# Mutating a helical minibinder against RegA

The starting design was a 76-residue minibinder that laid two helices against the response regulatory domain of RegA, a regulator of the photosynthetic apparatus in Rhodobacter capsulatus.

Target sequence: SLLLVDDDNAFLTRLARAMEKRGFQTEIAETVSAGKAIVQNRAPAYAVIDLRLEDGNGLEVVEALRERRPEARIVVLTGYGAIATAVAAVKMGATDYLSKPADANDITNALLAKG

Starting binder sequence: HISLKELRKMIIRFILSMKSPKAKKVLEENEKELVSYAEEFESLAEAGEEGDSEEIQKAYKRTVDFRTKLKNLAAQ

A model of the two together, with the target as the first chain:
């Protein structure tokens, strides 16, 4: 399964549909709290997480997922961000980092990359 | 010719590439210093807006040179 966390519902809806066409079973969350609840209930194998969310920092979801499922593939999406923030994401368990805008192909490649 | 986005990408890719136990130890001991050099570049680029000054180029070079040093240490 694939968890998508972003406060932009239109983007989430389009991305979820695109990822389902690629064979993922998607769940969506628009907030840090909702994302953490899904992780606690059933930790997904894949996640795409935006760091800037209305109720906080998406790194909390990254950390929660990595703790619960050590092998999870976690891609962080963010706008143009500071170097320290990107390093923090990787240190907390992100598998890769992509700048917005990113399309479904970019995201799929990052999720499935072996490097 | 060097953007902040590209420097950030270079740093992240470097950290992700350092996977062996020796490489991880090198990172543990030196990552804060590497990030500090990259943040110096970031600060100058944001203040200067042009990104072409001698100071910005020197900050970039310091960051790259330190990364190369760490890569070499991890390979020894």
């Amino acid at each position: 399964s694939l968890l998508l966390v972003d406060d932009d519902n239109a983007f989430l809806t389009r991305l979820a549909r695109a990822m389902e066409k690629r064979g993922f079973q998607t769940e969506i969350a628009e907030t840090v709290s909702a994302g953490k609840a899904i992780v606690q209930n059933r930790a997904p194998a894949y996640a795409v997480i935006d760091l800037r969310l209305e109720d906080g920092n998406g790194l909390e979801v990254v950390e929660a997922l990595r703790e619960r499922r050590p092998e999870a593939r976690i891609v962080v999406l963010t706008g143009y961000g500071a170097i320290a923030t990107a390093v923090a994401a990787v240190k907390m368990g992100a598998t890769d980092y992509l700048s917005k805008p990113a399309d479904a192909n970019d995201i799929t490649n990052a999720l499935l990359a072996k490097g | 010719h060097i953007s902040l986005k590209e420097l950030r990408k270079m740093i992240i890719r470097f950290i992700l590439s350092m996977k062996s136990p020796k490489a991880k130890k090198v990172l543990e001991e030196n990552e804060k210093e590497l990030v500090s050099y990259a943040e110096e570049f970031e600060s100058l680029a944001e203040a200067g807006e042009e990104g072409d000054s001698e100071e910005i180029q020197k900050a970039y070079k310091r960051t790259v040179d330190f990364r190369t040093k760490l890569k070499n240490l991890a390979a020894q």

From binder helix 1, L7 and R8 rested on target I83, while I12, I15 and L16 covered a nonpolar patch formed by target A86, V87 and V90. From helix 2, V35, A38 and E42 met target V87, I83 and A82, respectively. Binder R13 and E31 formed salt bridges with target D96 and K91, and binder R8, K19 and E42 hydrogen-bonded to the target backbone at G81, G115 and I83.

All structures and binding changes here came from a computer model's assessment of each interface, and none was measured. Each mutant was built on the running best and compared with it, and its mutations, always in the binder, were dropped unless described as kept.

## R8I/K19Y

With R8I/K19Y in place, predicted binding fell sharply. In helix 1, R8 had touched target I83 and hydrogen-bonded to the G81 backbone, while the loop residue K19 had bonded to the G115 backbone. Isoleucine cannot donate a side-chain hydrogen bond, and tyrosine has a different reach from lysine. The model could not place the mutant reliably, and neither mutation could be singled out.

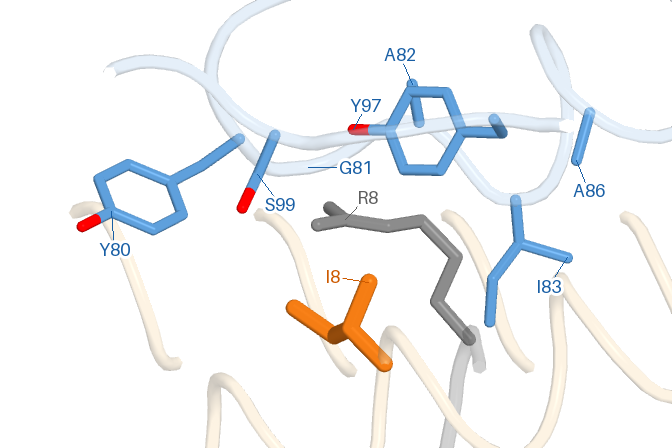
R8I near target G81, I83 and Y97, with the old side chain in gray, the new one in orange and target residues in blue. Throughout, dashed lines are the polar contacts of just the one model drawn; some don't hold up in repeat predictions, and the text doesn't count them.

## L7R/R8H

The predicted affinity of L7R/R8H came out behind the running best. Both helix 1 residues had leaned on target I83, and the mutant's position was uncertain. Arginine may have been a poor neighbor for that hydrocarbon side chain, or histidine too short to reach the G81 backbone.

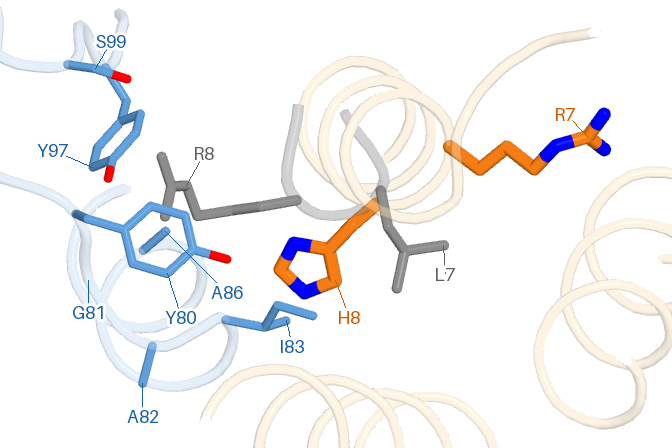
L7R/R8H laid onto the earlier design's pose, near target G81, A82 and I83.

## K9R/I15Y

K9R/I15Y amounted to an improvement in predicted binding. In helix 1, K9 had made no lasting contact, but R9 lay against target D96 and formed a salt bridge with it, while binder R13 lost its own. Y15 preserved the contact I15 had made with target V87 and also reached K91. Arginine's broad charged group and tyrosine's larger surface could each have helped. Both mutations were kept in the new running best.

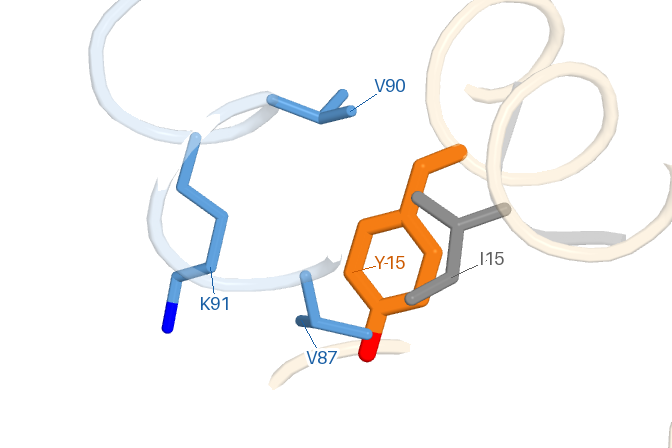
I15Y beside target V87, V90 and K91.

## E31Y/E42L

With E31Y/E42L in place, modelled binding dropped steeply, and no dependable pose emerged. On helix 2, E31 had paired with target K91, and E42 had touched A82 and I83 while accepting a hydrogen bond from the I83 backbone. Tyrosine lacks the charge and leucine the acceptor, so polar anchors were probably lost at both sites.

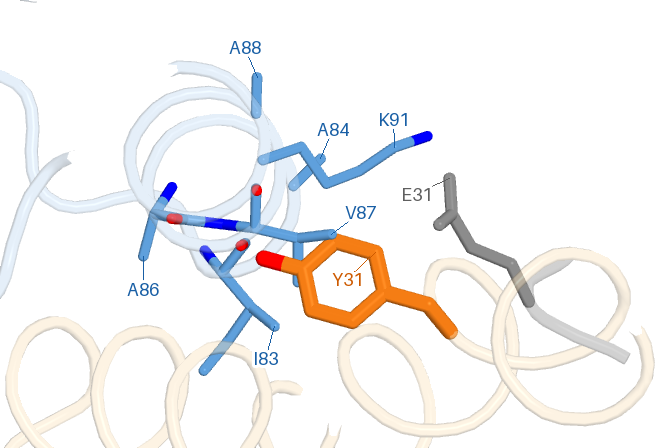
E31Y laid onto the earlier design's pose, near target V87 and K91.

## R8F/I12V

The computed affinity of R8F/I12V came out about even with the running best. R8 had been touching target I83, A86 and Y97; F8 gave up A86 but spread onto G81, A82 and S99. The smaller V12 held target V90 and exchanged A86 and Y97 for D96. Nearby, binder L7 gained contact with I83 as L4 lost it. Gains and losses may have cancelled, and the running best was unchanged.

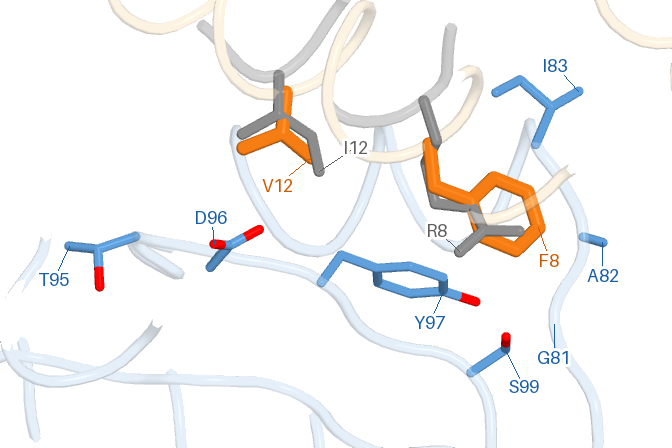
R8F/I12V among target G81, I83, D96, Y97 and S99.

## R8K/R9I

R8K/R9I was a setback for predicted binding. K8 touched target I83 and hydrogen-bonded to the G81 backbone, but lacked the contacts R8 had made with A86 and Y97. I9 had no stable partner, so the salt bridge from position 9 to target D96 disappeared. That lost charge pair was a plausible cause, though reduced packing could also have contributed.

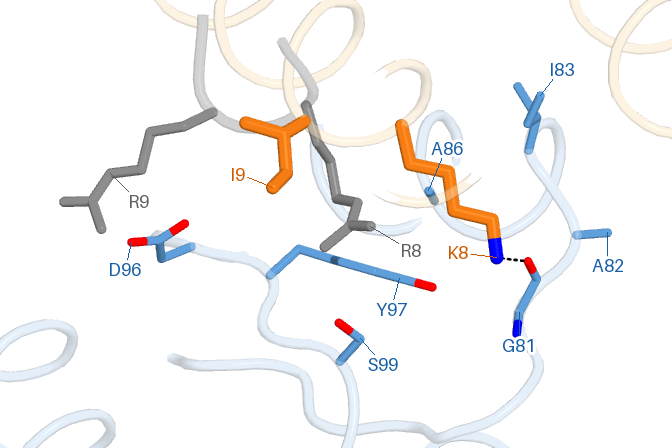
R8K/R9I near target G81, I83, D96 and Y97.

## L4R/V35Y

With L4R/V35Y in place, expected binding fell a long way. Position 4, early in helix 1, moved from target I83 to Y80. On helix 2, Y35 added V87 to the A84 contact that valine had been making. Meanwhile binder R8, E31 and E42 lost packing against A86, K91 and A82, respectively, although I11 and I12 gained some. The larger side chains may have shifted the helices into a poorer fit.

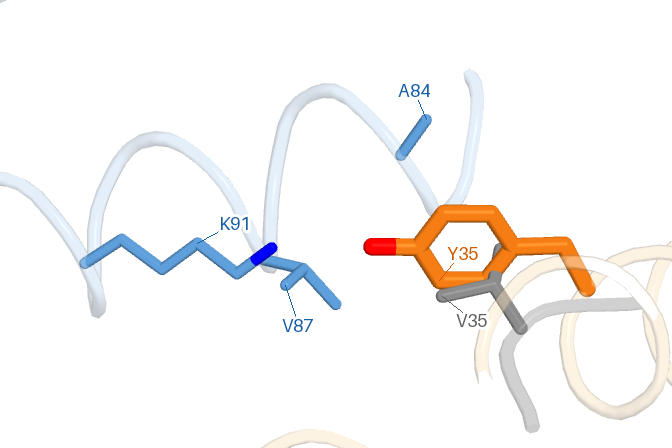
V35Y beside target A84, V87 and K91.

## L4I/E39F

The predicted affinity of L4I/E39F came out far behind the running best, with no trustworthy placement. L4 had rested on target I83, while E39 on helix 2 had only grazed A84. Isoleucine branches closer to the backbone than leucine and might have fitted differently, or the phenyl ring might have lacked room.

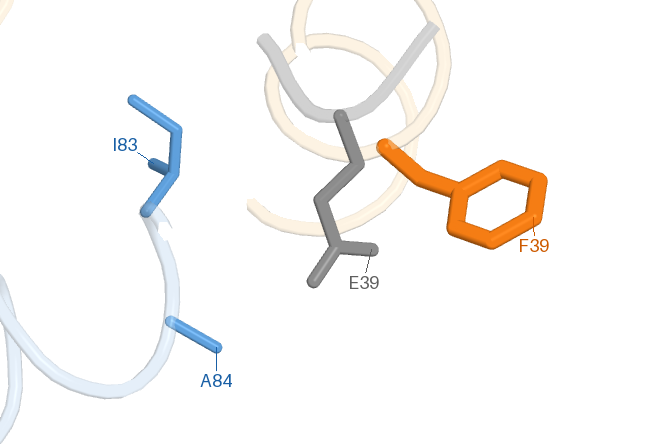
E39F laid onto the earlier design's pose, near target I83 and A84.

## L4I/I11F

L4I/I11F was a major setback in the model, which could not settle on a binding arrangement. The L4 contact with target I83 was altered again, and I11 in helix 1, which had just brushed V87, became much bulkier. The shared L4I cast suspicion on position 4, but it was never tested alone.

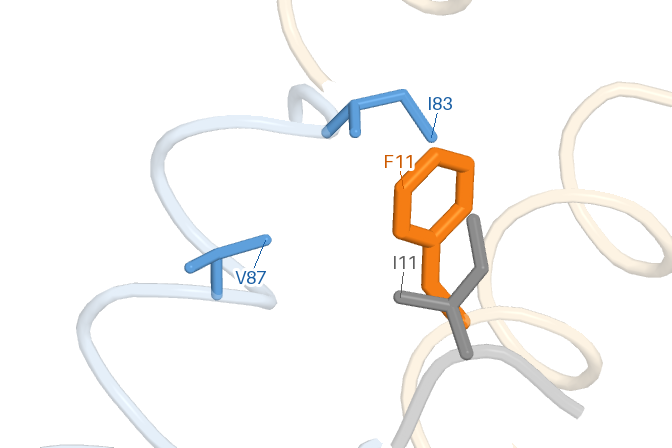
I11F near target I83 and V87.

## A38I/E42S

With A38I/E42S in place, computed binding declined severely and the pose became unreliable. Both helix 2 residues had touched target I83. Isoleucine may have crowded a space suited to alanine, and serine was probably too short to reproduce the hydrogen bond from E42 to the I83 backbone.

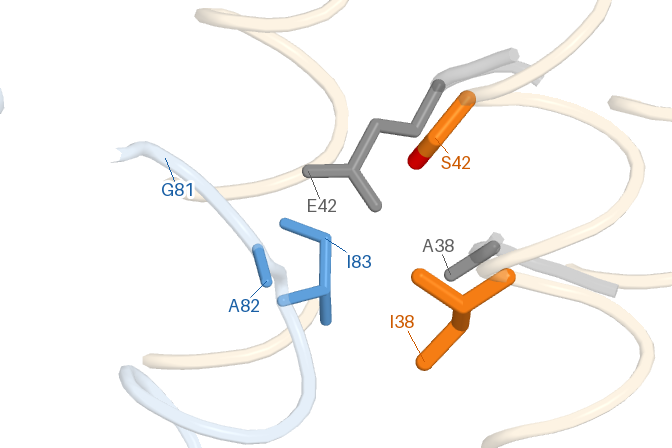
A38I/E42S near target G81, A82 and I83.

## I12A/G51A

The predicted affinity of I12A/G51A came out ahead of the running best. I12 had pressed against target A86, V90 and Y97, which A12 only skimmed. Loop position 51 had no persistent target contact before or after. Binder K5, L7 and R8 gained contacts with target S99, I83 and A82, respectively, while L4 left I83, R8 left A86 and Y15 left K91.

The smaller side chain may have let helix 1 settle differently, or A51 may have stiffened the loop; the contacts did not decide between these. Both mutations were kept in the new running best.

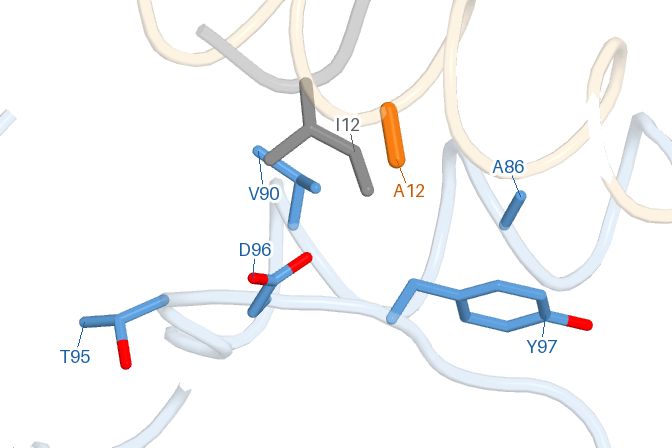
I12A facing target A86, V90 and Y97.

## R13M/E39R

R13M/E39R was a large setback for predicted binding, leaving the binder's location in doubt. In the running best, R13 on helix 1 was again paired with target D96, and E39 lay against I83. Methionine cannot form that salt bridge, and arginine reversed the charge at position 39. Either change could have been responsible.

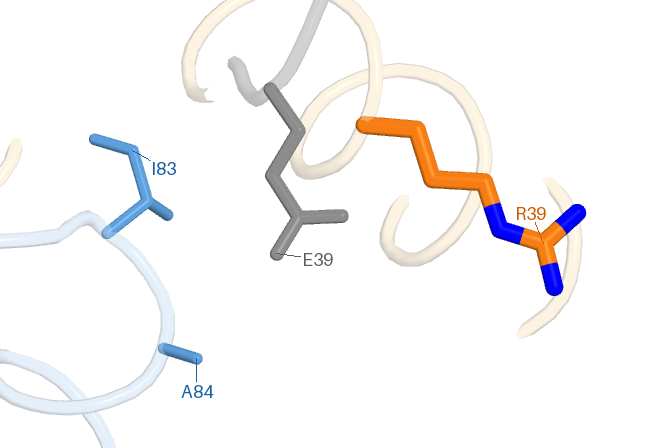
E39R laid onto the earlier design's pose, near target I83 and A84.

## R9F/I11Q

With R9F/I11Q in place, modelled binding fell heavily, and no convincing complex was found. R9 had paired with target D96 and touched L98, while I11 had lightly met I83 and V87. As with R9I, removing the positive charge accompanied a loss, although polar glutamine beside nonpolar target residues may have added to it.

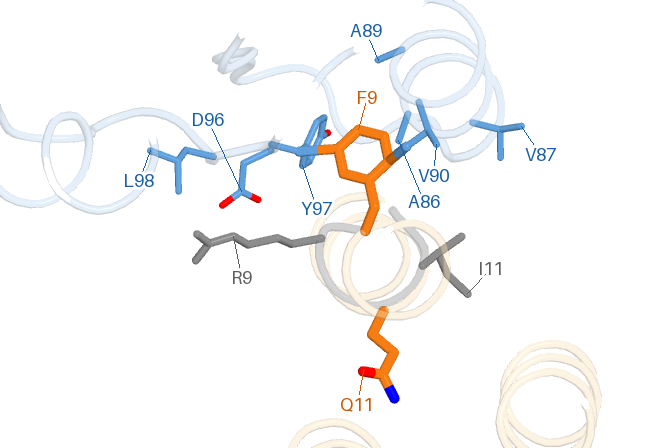
R9F/I11Q near target V87, D96 and L98.

## Y15Q/L16A

The expected affinity of Y15Q/L16A came out far below the running best. On helix 1, Y15 had covered target V87, and L16 had covered V90 and T95. The mutant could not be positioned with confidence, perhaps because glutamine and alanine offered too little nonpolar surface to bury this patch.

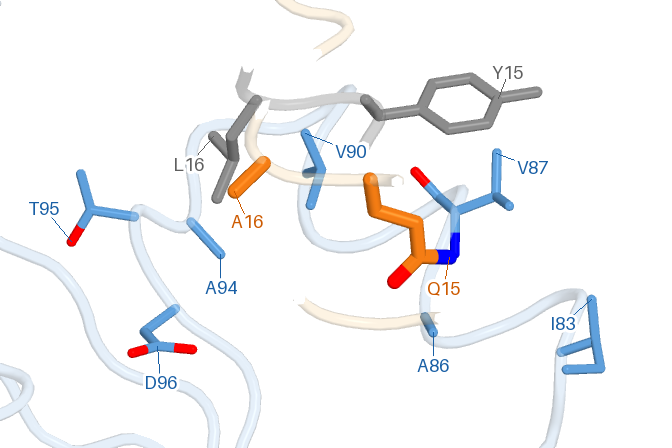
Y15Q/L16A laid onto the earlier design's pose, near target V87, V90 and T95.

## Y15A/L16Y

Y15A/L16Y was a severe setback in predicted binding, again without a credible pose. Alanine removed the ring that had covered target V87, and tyrosine put one where leucine had fitted against V90 and T95. Bulk apparently could not simply be moved between these neighbors.

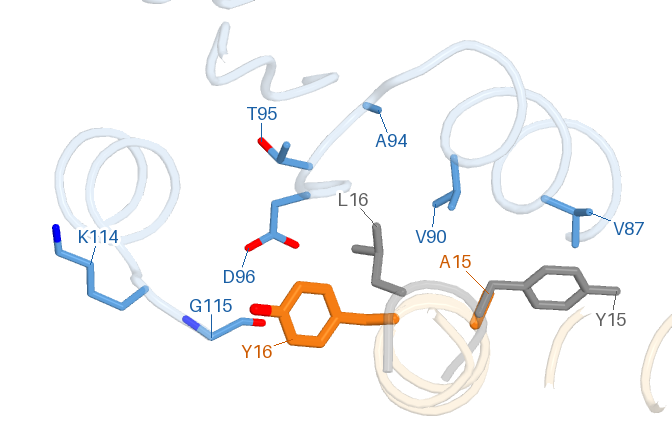
Y15A/L16Y laid onto the earlier design's pose, near target V87, V90 and T95.

## L7M/E42R

With L7M/E42R in place, predicted binding dropped sharply and the placement was doubtful. L7 and E42 had both touched target I83. Methionine is a mild substitute for leucine, whereas arginine cannot accept the backbone hydrogen bond that glutamate did. This pointed toward position 42, without isolating it.

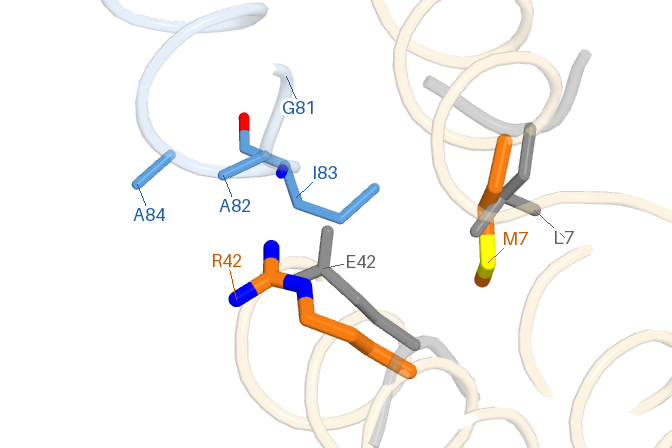
L7M/E42R laid onto the earlier design's pose, near target A82 and I83.

## L7R/E31Q

The computed affinity of L7R/E31Q came out behind the running best. R7 made only glancing contact with target I83, where leucine had packed. Q31 still hydrogen-bonded to target K91, but without the attraction of opposite charges. Binder E42 also lost its bond to the I83 backbone, and closer packing of I11 against I83 and V87 evidently did not compensate.

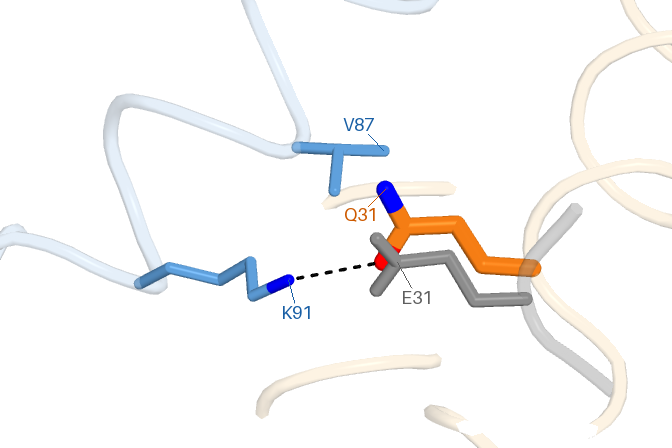
E31Q beside target V87 and K91.

## R8I/L16V

R8I/L16V brought an improvement in predicted binding. I8 retained arginine's contacts with target G81, A82, I83 and Y97 but lost the hydrogen bond to G81. V16 touched V90 and T95 as leucine had, and binder L7 left I83. The contacts did not explain the gain, though compact nonpolar side chains may have fitted more snugly. R8I had fared very poorly alongside K19Y in the starting design, so that loss probably depended on its partner or its background. Both mutations were kept.

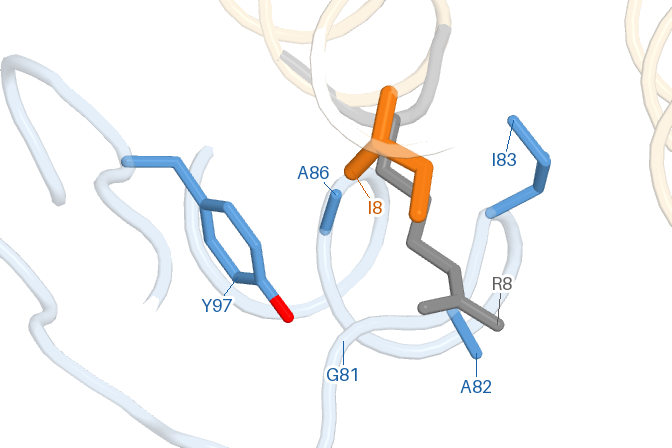
R8I among target G81, A82, I83 and Y97.

## The final design

The R8I/L16V mutant was the best overall. It carried R8I/K9R/I12A/Y15/V16/A51 side chains from the paired mutations K9R/I15Y, I12A/G51A and R8I/L16V, had a confidently modelled interface, and was predicted to bind far better than the starting design.

Final binder sequence: HISLKELIRMIARFYVSMKSPKAKKVLEENEKELVSYAEEFESLAEAGEEADSEEIQKAYKRTVDFRTKLKNLAAQ

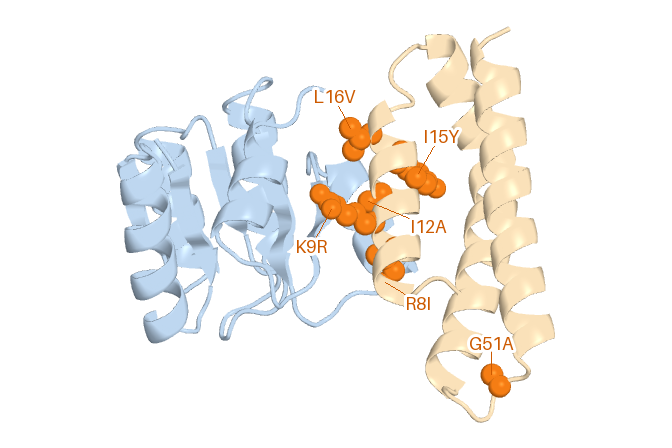
The whole final complex, with the target in pale blue, the binder in pale orange and side chains that differ from the start as orange spheres.

## What this target wants from a binder

The predictions favored nonpolar cover over target I83, V87 and V90, bordered by matched polar partners. On binder helix 1, that meant a nonpolar side chain such as isoleucine at position 8 against target G81 to I83 and Y97, a small one at 12, tyrosine at 15 over V87 and V90, and a modest aliphatic one at 16 against V90 and T95. Arginines at binder positions 9 and 13 paired with target D96, while binder K5 touched S99 and bonded to the K100 backbone.

On helix 2, the predictions favored glutamate at 31 for target K91, alanine at 38 and glutamate at 39 against I83, and glutamate at 42 to accept a hydrogen bond from the I83 backbone.

They disfavored removing the charge at binder positions 9, 13 or 31, replacing E42 or Y15, placing arginine at 7, altering L4, and adding bulk at 11, 16, 35, 38 or 39. Because every mutation came with a partner, these preferences remained inferences, best supported where different mutants agreed, as at positions 9, 15, 31 and 42.